Interviewer: What chemical problem does this site pose?

Designer: The target is the tRNA-binding arm domain of a bacterial valyl-tRNA synthetase, and the site is a pair of helices studded with charge. Arginines, lysines and glutamates sit close together, with only small greasy patches between them. A binder has to answer each charge with its opposite and still find something to bury.

Interviewer: Here are the sequences, starting with the target's.
Target: MPTGSPKQKVEELLGRRDAIKGEIKRAQAEYEKFSAQNLSVEVREAKADIARLQQRLQQIETALAKLKKYW
Starting nanobody: QVQLQESGGGLVQAGGSLRLSCAASAALRNIDDMGWYRQAPGKERAAAAAAYSFGGTFAADSVKGRFTISRDNAKNTVYLQMNSLKPEDTAVYYCAALKLSSGVYFYWGQGTQVTVSS

Predicted starting complex, target first:
Amino acid sequence: MPTGSPKQKVEELLGRRDAIKGEIKRAQAEYEKFSAQNLSVEVREAKADIARLQQRLQQIETALAKLKKYW
Amino acid sequence: QVQLQESGGGLVQAGGSLRLSCAASAALRNIDDMGWYRQAPGKERAAAAAAYSFGGTFAADSVKGRFTISRDNAKNTVYLQMNSLKPEDTAVYYCAALKLSSGVYFYWGQGTQVTVSS
């Protein structure tokens, strides 16, 4: 059942945005650690993770912009 | 119409385990995020874990290391393995799905009760 008032959607999306920002910060810290250790496979994997998380963050920010009159 | 069907809740002793499942109907296509929220008595509903369509996951700090989320995109299903359960994990657990591609759509299950006794 699709649900949620526009305000509820905004609240849930803001929570998701914050969670993803935290995940990006953790992935960036891992990238720095692996890069300092010259662990090339782990560096490549961390960069891919960051890119995917950044893309989802942009989708959420775009969705929030569509709902801006409710927040 | 039911678009998310949860199963696996129940009563369990502290330290025990439960596995929750949530199947989304085939009509609910291209789900970006699937996950679990929980609402304890007197508290607001909060995200517990989520699985992204690209394979990454999120877990709230309060459950990291104890809860494992997995997602089968082909079956449109998400699973939550809950280990080392504590009384504070007692809540109604809601399956949720988020679609972002053509608008913002949240879908919620009916909820399943998880009760952890000490």

Designer: Numbering simply counts along each chain. Every structure and every binding outcome discussed here is computed by a model, not measured in an experiment. In the starting model, the binder's Asp32 and Asp33 in CDR1 pair with target Arg56, and Asp33 also with Arg16. In CDR2, Phe54 lies against Arg52, Leu53 and Arg56. In CDR3, Val104 and Phe106 cover the patch around Leu13.

Interviewer: The first candidate makes D33L in CDR1 and S53Q in CDR2. How does it fare?

Designer: It scores far below the starting design, which remains the working design. Asp33 forms salt bridges with Arg16 and Arg56, and Ser53 hydrogen-bonds to Arg56. The model finds no placement of the variant it trusts, so there are no new contacts to read. Leucine cannot answer two arginines, which may be much of the trouble, but the pair is not separated.

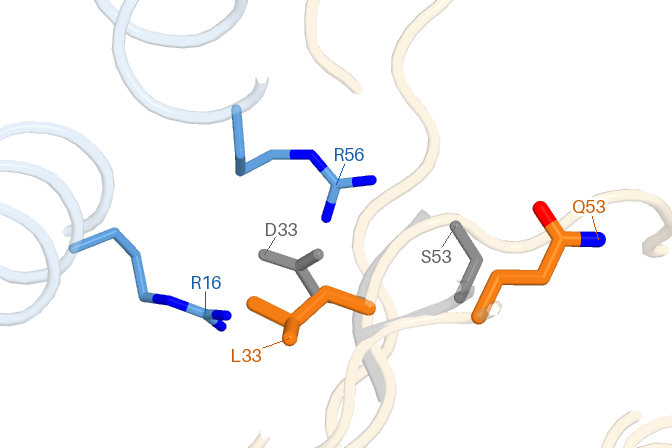
D33L and S53Q, laid onto the earlier pose, with the old side chains gray, the new ones orange and target Arg16 and Arg56 blue. Only one of the repeated predictions is pictured each time, with dashes for its possible hydrogen bonds; a bond that most other predictions lack is treated as absent in the text.

Interviewer: Next come A50V in CDR2 and Y107V in CDR3.

Designer: Together they are predicted to be very harmful, and neither is kept. Ala50 only grazes Arg16, while Tyr107 rests against Pro2 near the target's start. Valine gives up the ring at 107, but such modest contacts don't explain so large a fall, and the variant has no reliable pose to consult.

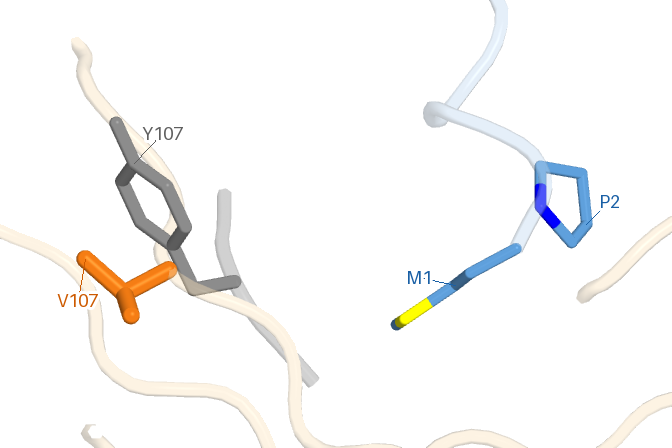
Y107V beside target Met1 and Pro2.

Interviewer: What about F58W in CDR2 with V104P in CDR3?

Designer: This candidate scores far above the starting design, so both substitutions enter the working design. Trp58 keeps Phe58's place against Ala19 and Glu23. Position 104 seems to lose: Val104 had a backbone hydrogen bond to Lys9 and touched Lys9, Leu13, Ala63 and Leu67, whereas Pro104 merely brushes Lys9. Elsewhere, Tyr52 gains a hydrogen bond to Arg16, Leu100 meets Ile60 and Tyr105 meets Ala63. Proline's stiffer backbone may help hold the loop, though the contacts alone don't settle it, or say which substitution matters more.

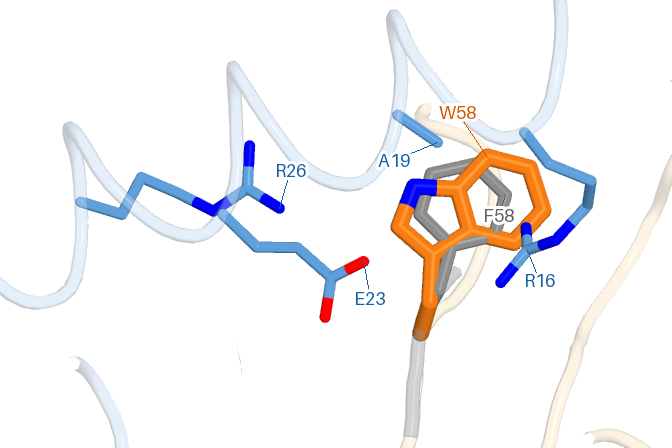
F58W beside target Arg16, Ala19, Glu23 and Arg26.

Interviewer: Now D33A, W58Y and F106W, all in one candidate.

Designer: The modelled interaction gets much weaker, and the working design stands. Asp33 was bridging Arg16 and Arg56, Trp58 was covering Ala19 and Glu23, and Phe106 was against Glu12 and Leu13. No dependable pose replaces that picture. Alanine has no charge to offer the arginines, a likely cost, but the two aromatic swaps could share the blame.

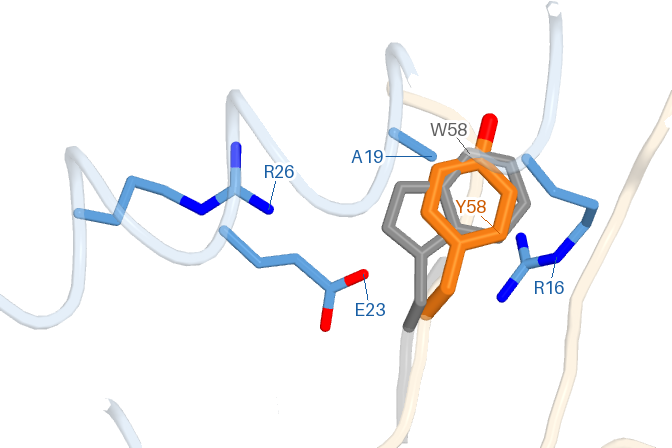
W58Y, laid onto the earlier pose, near target Arg16, Ala19, Glu23 and Arg26.

Interviewer: D32N in CDR1 and T57A in CDR2?

Designer: That candidate is predicted to bind far more weakly, so neither goes forward. Here the new pose is readable. Asn32 keeps the backbone hydrogen bond to Arg56 but loses the salt bridge. Residue 57 grazes Glu23 before and after. Tyr52 also loses its hydrogen bonds to Arg16 and Glu23, while Leu98 and Pro104 gain contact with Leu13. Asparagine is about aspartate's size without its charge, so the missing charge is the likeliest reason.

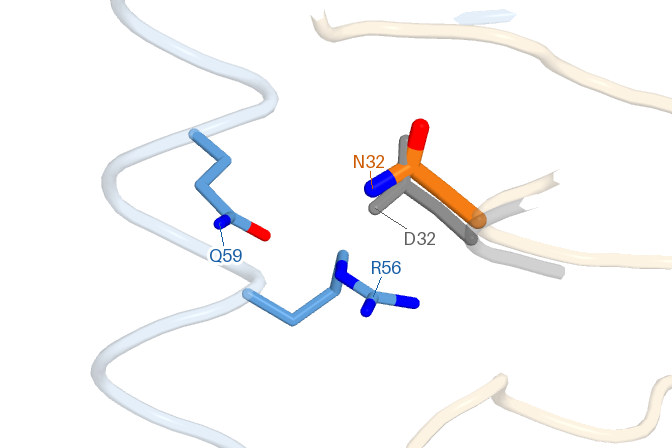
D32N next to target Arg56 and Gln59.

Interviewer: Then D32N returns, with Y52R and F54Y in CDR2.

Designer: It scores far below the working design, which is unchanged. Tyr52 was hydrogen-bonded to Arg16 and Glu23 and lay against Ile20, Glu23 and Leu53; Phe54 covered Arg52 and Arg56. The model cannot place the variant with confidence. Removing a negative charge and adding a positive one probably suits an arginine-rich surface badly, though F54Y may contribute.

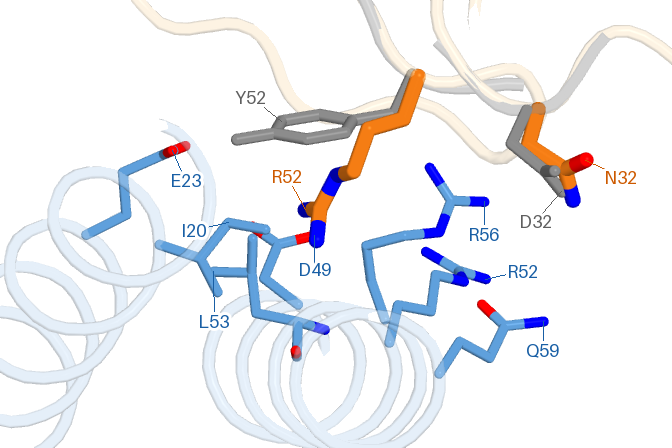
Y52R and D32N, laid onto the earlier pose, among target Ile20, Glu23, Asp49, Arg52, Leu53, Arg56 and Gln59.

Interviewer: Y52H and S53D in CDR2, plus Y105H in CDR3?

Designer: This trio is predicted to be helpful, by a clear margin, and all three join the working design. His52 keeps its hydrogen bond to Glu23 but loses Arg16, Ile20 and Leu53. Asp53 turns a hydrogen bond with Arg56 into a salt bridge. His105 gives up Ala63 and Leu67 and just reaches Lys9. Nearby, Phe54 gains Leu53, and Leu98 and Pro104 gain Leu13. The added negative charge facing Arg56 is the most plausible benefit, but nothing here isolates it.

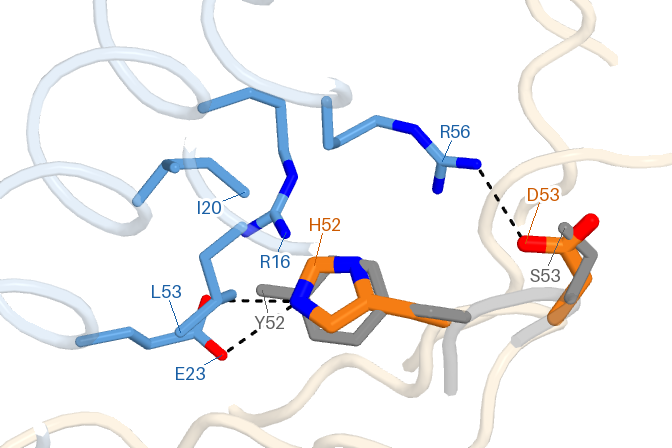
Y52H and S53D around target Arg16, Ile20, Glu23, Leu53 and Arg56.

Interviewer: F54E in CDR2 with L100W in CDR3?

Designer: The pair is expected to hurt badly, and is dropped. Phe54 spans Arg52, Leu53 and Arg56, and Leu100 sits on Gln59 and Ile60. Glutamate could attract the arginines, but it is a poor partner for Leu53, and tryptophan is much bulkier than leucine. With no trustworthy pose, the two effects can't be told apart.

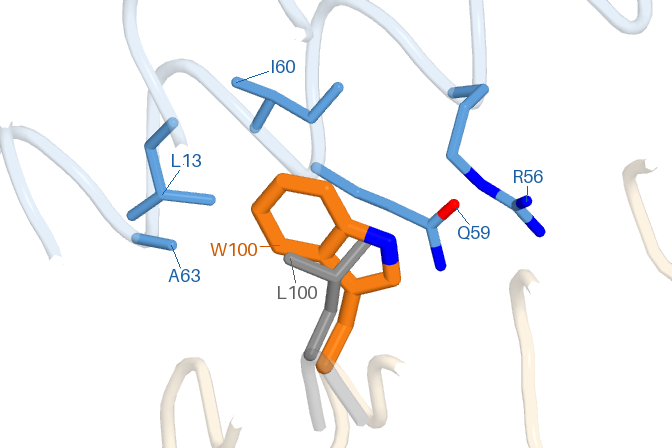
L100W, laid onto the earlier pose, by target Leu13, Arg56, Gln59, Ile60 and Ala63.

Interviewer: H52E and D53Y, side by side in CDR2.

Designer: They score far below the working design, which keeps His52 and Asp53. His52 was hydrogen-bonded to Glu23, and Asp53 was paired with Arg56. The variant's pose is too uncertain to interpret, but the charges suggest a reason: Glu52 would face a glutamate, while Tyr53 leaves an arginine unanswered.

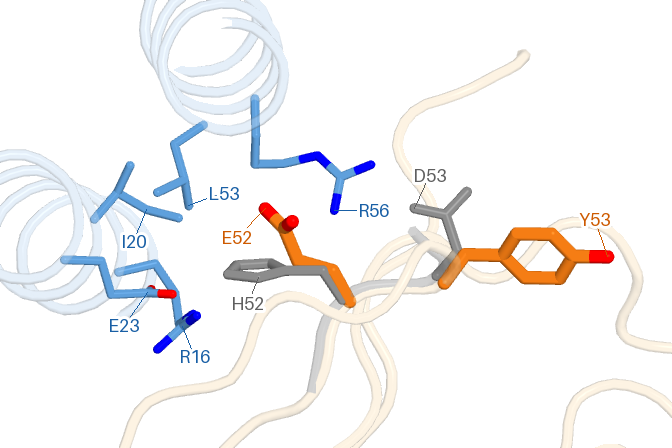
H52E and D53Y, laid onto the earlier pose, with target Arg16, Ile20, Glu23, Leu53 and Arg56.

Interviewer: A50L in CDR2, with S101D and F106W in CDR3?

Designer: Predicted to be severely harmful, so nothing carries over. Ala50 and Ser101 have only faint contact, with Arg16 and Lys66 respectively. Phe106 does more, lying over Lys9, Glu12 and Leu13. An aspartate near a lysine should be agreeable, so charge doesn't explain the loss. The extra bulk at 50 and 106 might, but no confident structure confirms it.

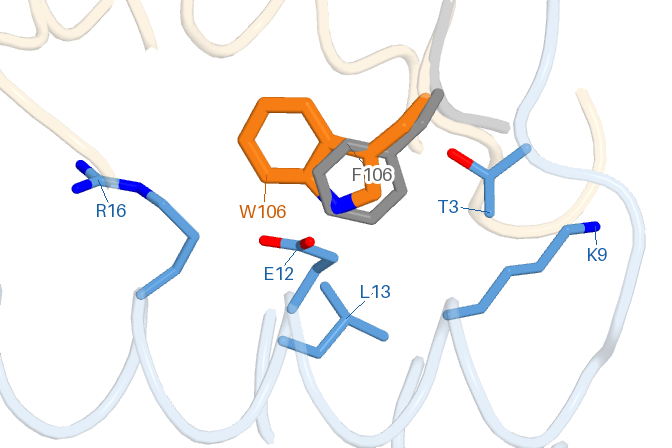
F106W, laid onto the earlier pose, near target Thr3, Lys9, Glu12, Leu13 and Arg16.

Interviewer: D32E and D33I in CDR1, with D53Y in CDR2?

Designer: The modelled interaction becomes far weaker, and the working design holds. All three aspartates form salt bridges with Arg56, and Asp33 reaches Arg16 too. Glu32 keeps its charge, but Ile33 and Tyr53 discard theirs. Losing two of three negative charges is a reasonable explanation, even without a pose firm enough to check.

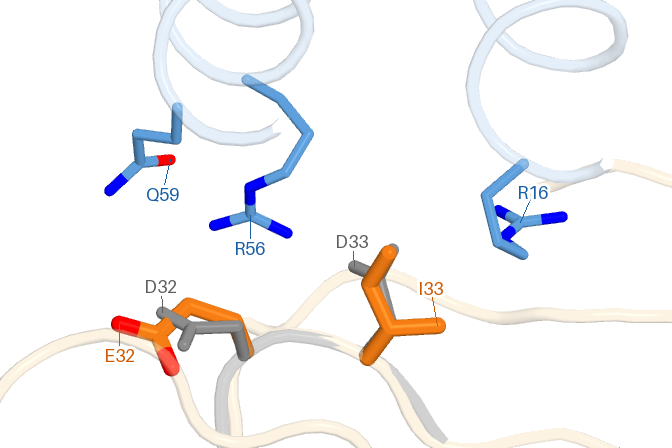
D33I and D32E, laid onto the earlier pose, facing target Arg16, Arg56 and Gln59.

Interviewer: D53E in CDR2, with L100I and F106E in CDR3?

Designer: This one also scores far below the working design and is set aside. Glu53 preserves the charge that met Arg56, and Ile100 is as greasy as the leucine that lay on Gln59 and Ile60. F106E is the drastic change, putting a charge where a ring covered Lys9, Glu12 and Leu13. It is the natural suspect, but the model offers no settled pose, and the gentler swaps aren't cleared.

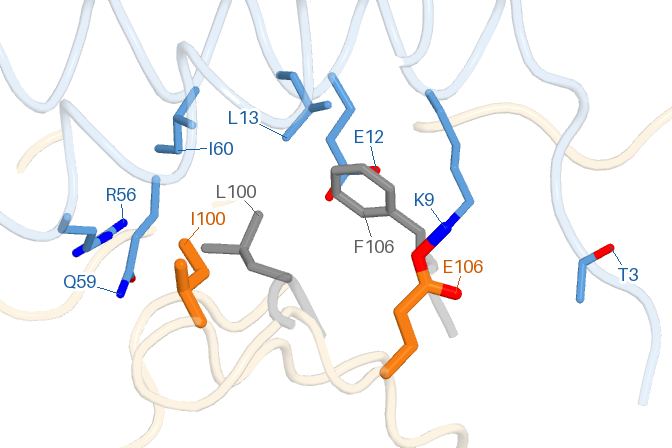
L100I and F106E, with target Thr3, Lys9, Glu12, Leu13, Arg56, Gln59 and Ile60.

Interviewer: D53S and T57N in CDR2, and L100F in CDR3?

Designer: Together they are predicted to bind much more weakly, and none is adopted. D53S restores the starting serine and removes the charge paired with Arg56. Thr57 has only marginal contact with Glu23, while Leu100 lies on Gln59 and Ile60. The lost charge and the larger ring at 100 are both candidates for the cause, and the uncertain pose can't choose between them.

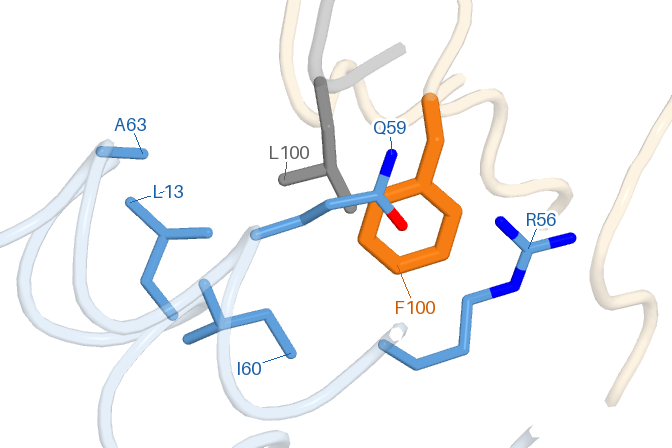
L100F beside target Leu13, Arg56, Gln59, Ile60 and Ala63.

Interviewer: F54Y in CDR2 and P104A in CDR3?

Designer: They are predicted to be very harmful, and the working design stays put. Phe54 covers Arg52, Leu53 and Arg56. Pro104 now has a backbone hydrogen bond to Lys9 and touches Leu13, Ala63 and Leu67. Tyrosine adds a polar group and alanine is smaller, but the contacts don't explain such a large drop, and no credible new pose appears.

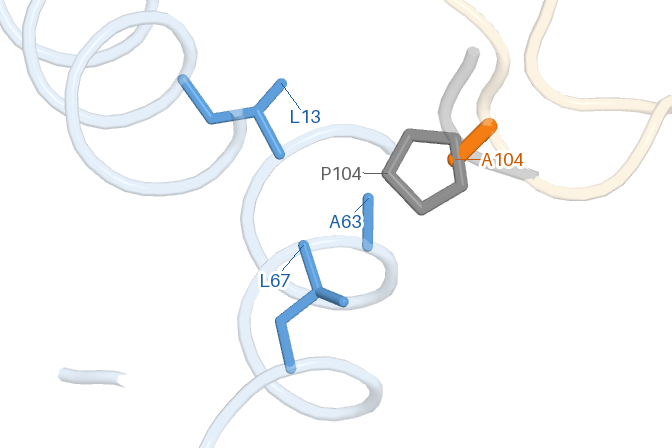
P104A, laid onto the earlier pose, at target Leu13, Ala63 and Leu67.

Interviewer: The same two positions again: F54G and P104S.

Designer: The result scores far below the working design, so Phe54 and Pro104 remain. Glycine has no side chain to cover Arg52, Leu53 and Arg56, and serine is a smaller, polar stand-in beside Leu13, Ala63 and Leu67. Lost greasy surface is the likely reason, though the shares can't be divided and the variant's pose is unclear.

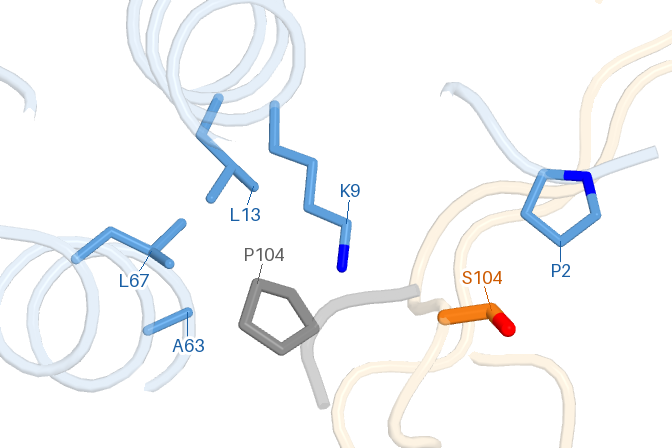
P104S, laid onto the earlier pose, by target Pro2, Lys9, Leu13, Ala63 and Leu67.

Interviewer: D33A in CDR1 with L100Y in CDR3?

Designer: Expected to hurt, and heavily; neither is retained. Ala33 cannot form the salt bridges Asp33 makes with Arg16 and Arg56. Tyr100 replaces a compact leucine on Gln59 and Ile60 with a larger, partly polar ring. The missing charge is the simpler explanation, but the model has no firm pose to support it.

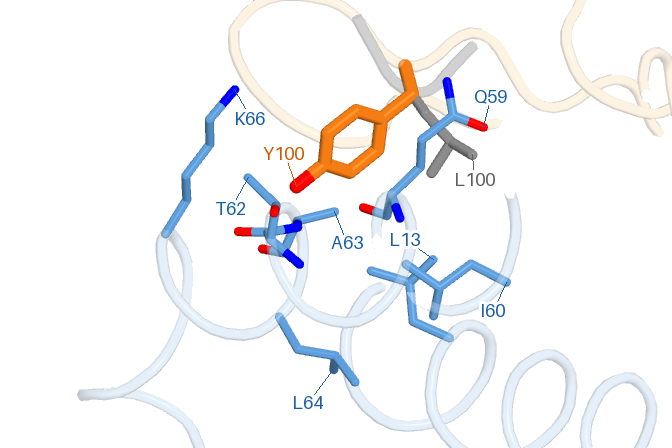
L100Y, laid onto the earlier pose, amid target Leu13, Gln59, Ile60, Thr62, Ala63, Leu64 and Lys66.

Interviewer: D53Y and F54E in CDR2, with F106Q in CDR3?

Designer: The modelled interaction is again far weaker, and the working design is untouched. The first two substitutions shift the negative charge one position along, from 53 to 54. That costs Asp53's salt bridge with Arg56 and Phe54's cover over Arg52, Leu53 and Arg56. Gln106 replaces the ring over Lys9, Glu12 and Leu13. Two aromatic side chains give way to polar ones, a probable cost that no reliable pose can verify.

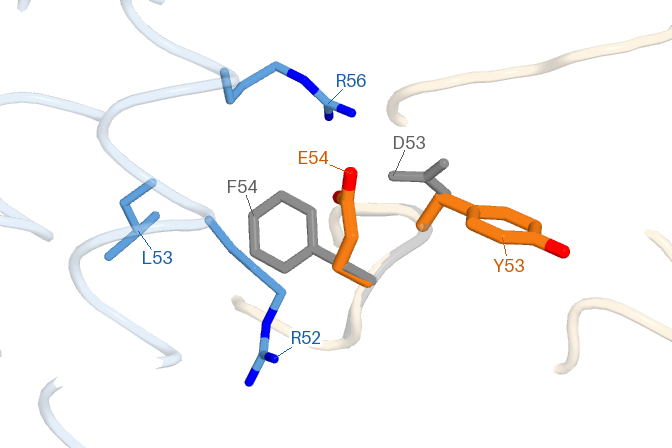
F54E and D53Y, laid onto the earlier pose, over target Arg52, Leu53 and Arg56.

Interviewer: F54Y once more, now with Y107H in CDR3?

Designer: This candidate scores far below the working design and goes no further. Phe54 has its usual three partners, Arg52, Leu53 and Arg56, whereas Tyr107 no longer holds any steady target contact. That points toward F54Y, whose added polar group may be unwelcome there. Still, Tyr107 could matter within the nanobody, and the variant can't be placed confidently.

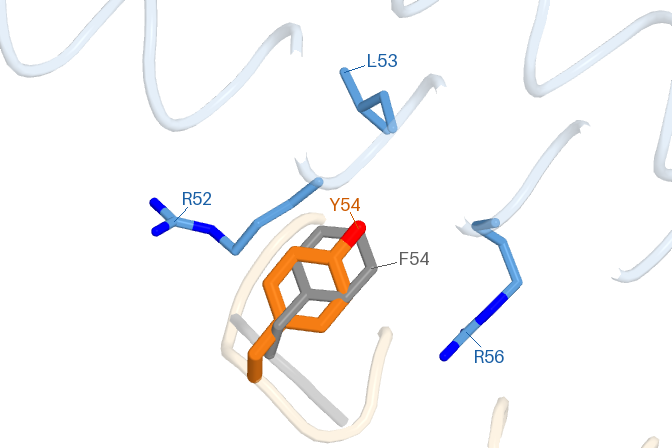
F54Y, laid onto the earlier pose, against target Arg52, Leu53 and Arg56.

Interviewer: And W58F with Val104 restored, that is, P104V?

Designer: Predicted to be strongly harmful, so Trp58 and Pro104 stay. The pose is readable and looks similar locally: Phe58 still meets Ala19 and Glu23, and Val104 keeps the backbone hydrogen bond to Lys9 and touches Lys9, Leu13 and Ala63, though not Leu67. Asp32 and His52 even gain contacts, with Arg56 and Leu53. But Leu98 loses Leu13, Leu100 loses Ile60 and Trp108 loses Pro2. Those losses may contribute; they hardly account for the whole drop.

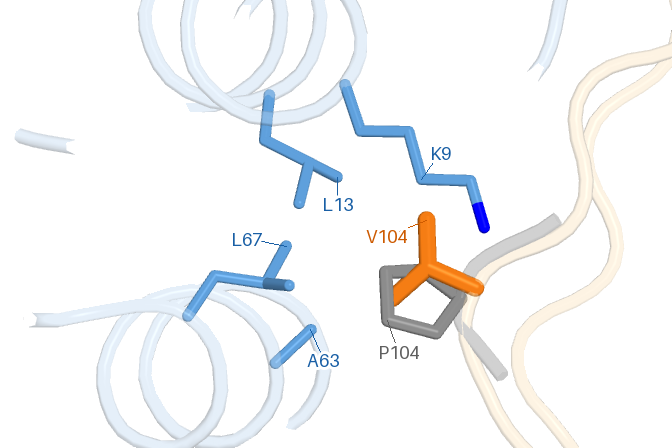
P104V with target Lys9, Leu13, Ala63 and Leu67.

Interviewer: Which design finishes best?

Designer: The one carrying Y52H, S53D, F58W, V104P and Y105H, predicted to bind far more tightly than the start.
Final nanobody: QVQLQESGGGLVQAGGSLRLSCAASAALRNIDDMGWYRQAPGKERAAAAAAHDFGGTWAADSVKGRFTISRDNAKNTVYLQMNSLKPEDTAVYYCAALKLSSGPHFYWGQGTQVTVSS

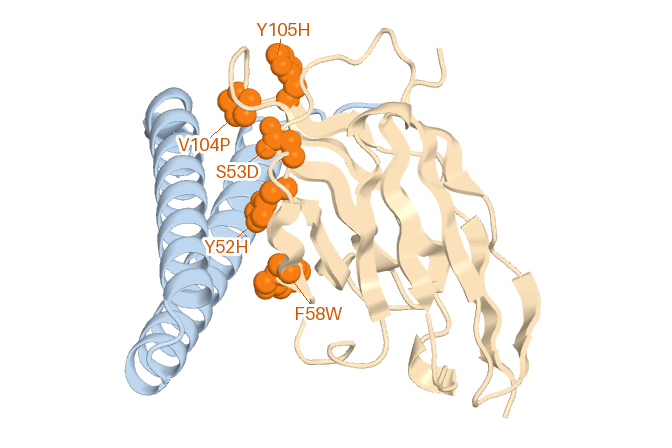
The whole final complex, with the target pale blue, the binder pale orange and the side chains that differ from the start shown as orange spheres.

Interviewer: So what does this target want from a binder?

Designer: The predictions favor negative charge facing Arg16 and Arg56, supplied by Asp32, Asp33 and Asp53. Every candidate that neutralizes one of them falls far, and D32N gives the clearest view of why. Charge alone may not suffice, since D32E and D53E also fail, though always in company.

Around that cluster, the model favors fitted greasy side chains: Phe54 over Arg52, Leu53 and Arg56; Leu100 on Gln59 and Ile60; Phe106 by Leu13. No replacement tried at these positions succeeds, whether polar, larger or closely similar, but none is tested alone. Trp58 and Pro104 win as a pair and lose as a pair when reversed, so their separate worth is unknown. At 52, near Glu23, histidine is favored over tyrosine only as part of a trio, and the candidates with arginine or glutamate there do poorly.

What to avoid, then, is stripping the aspartates, putting polar groups in the greasy contacts, or assuming that a small change is a safe one.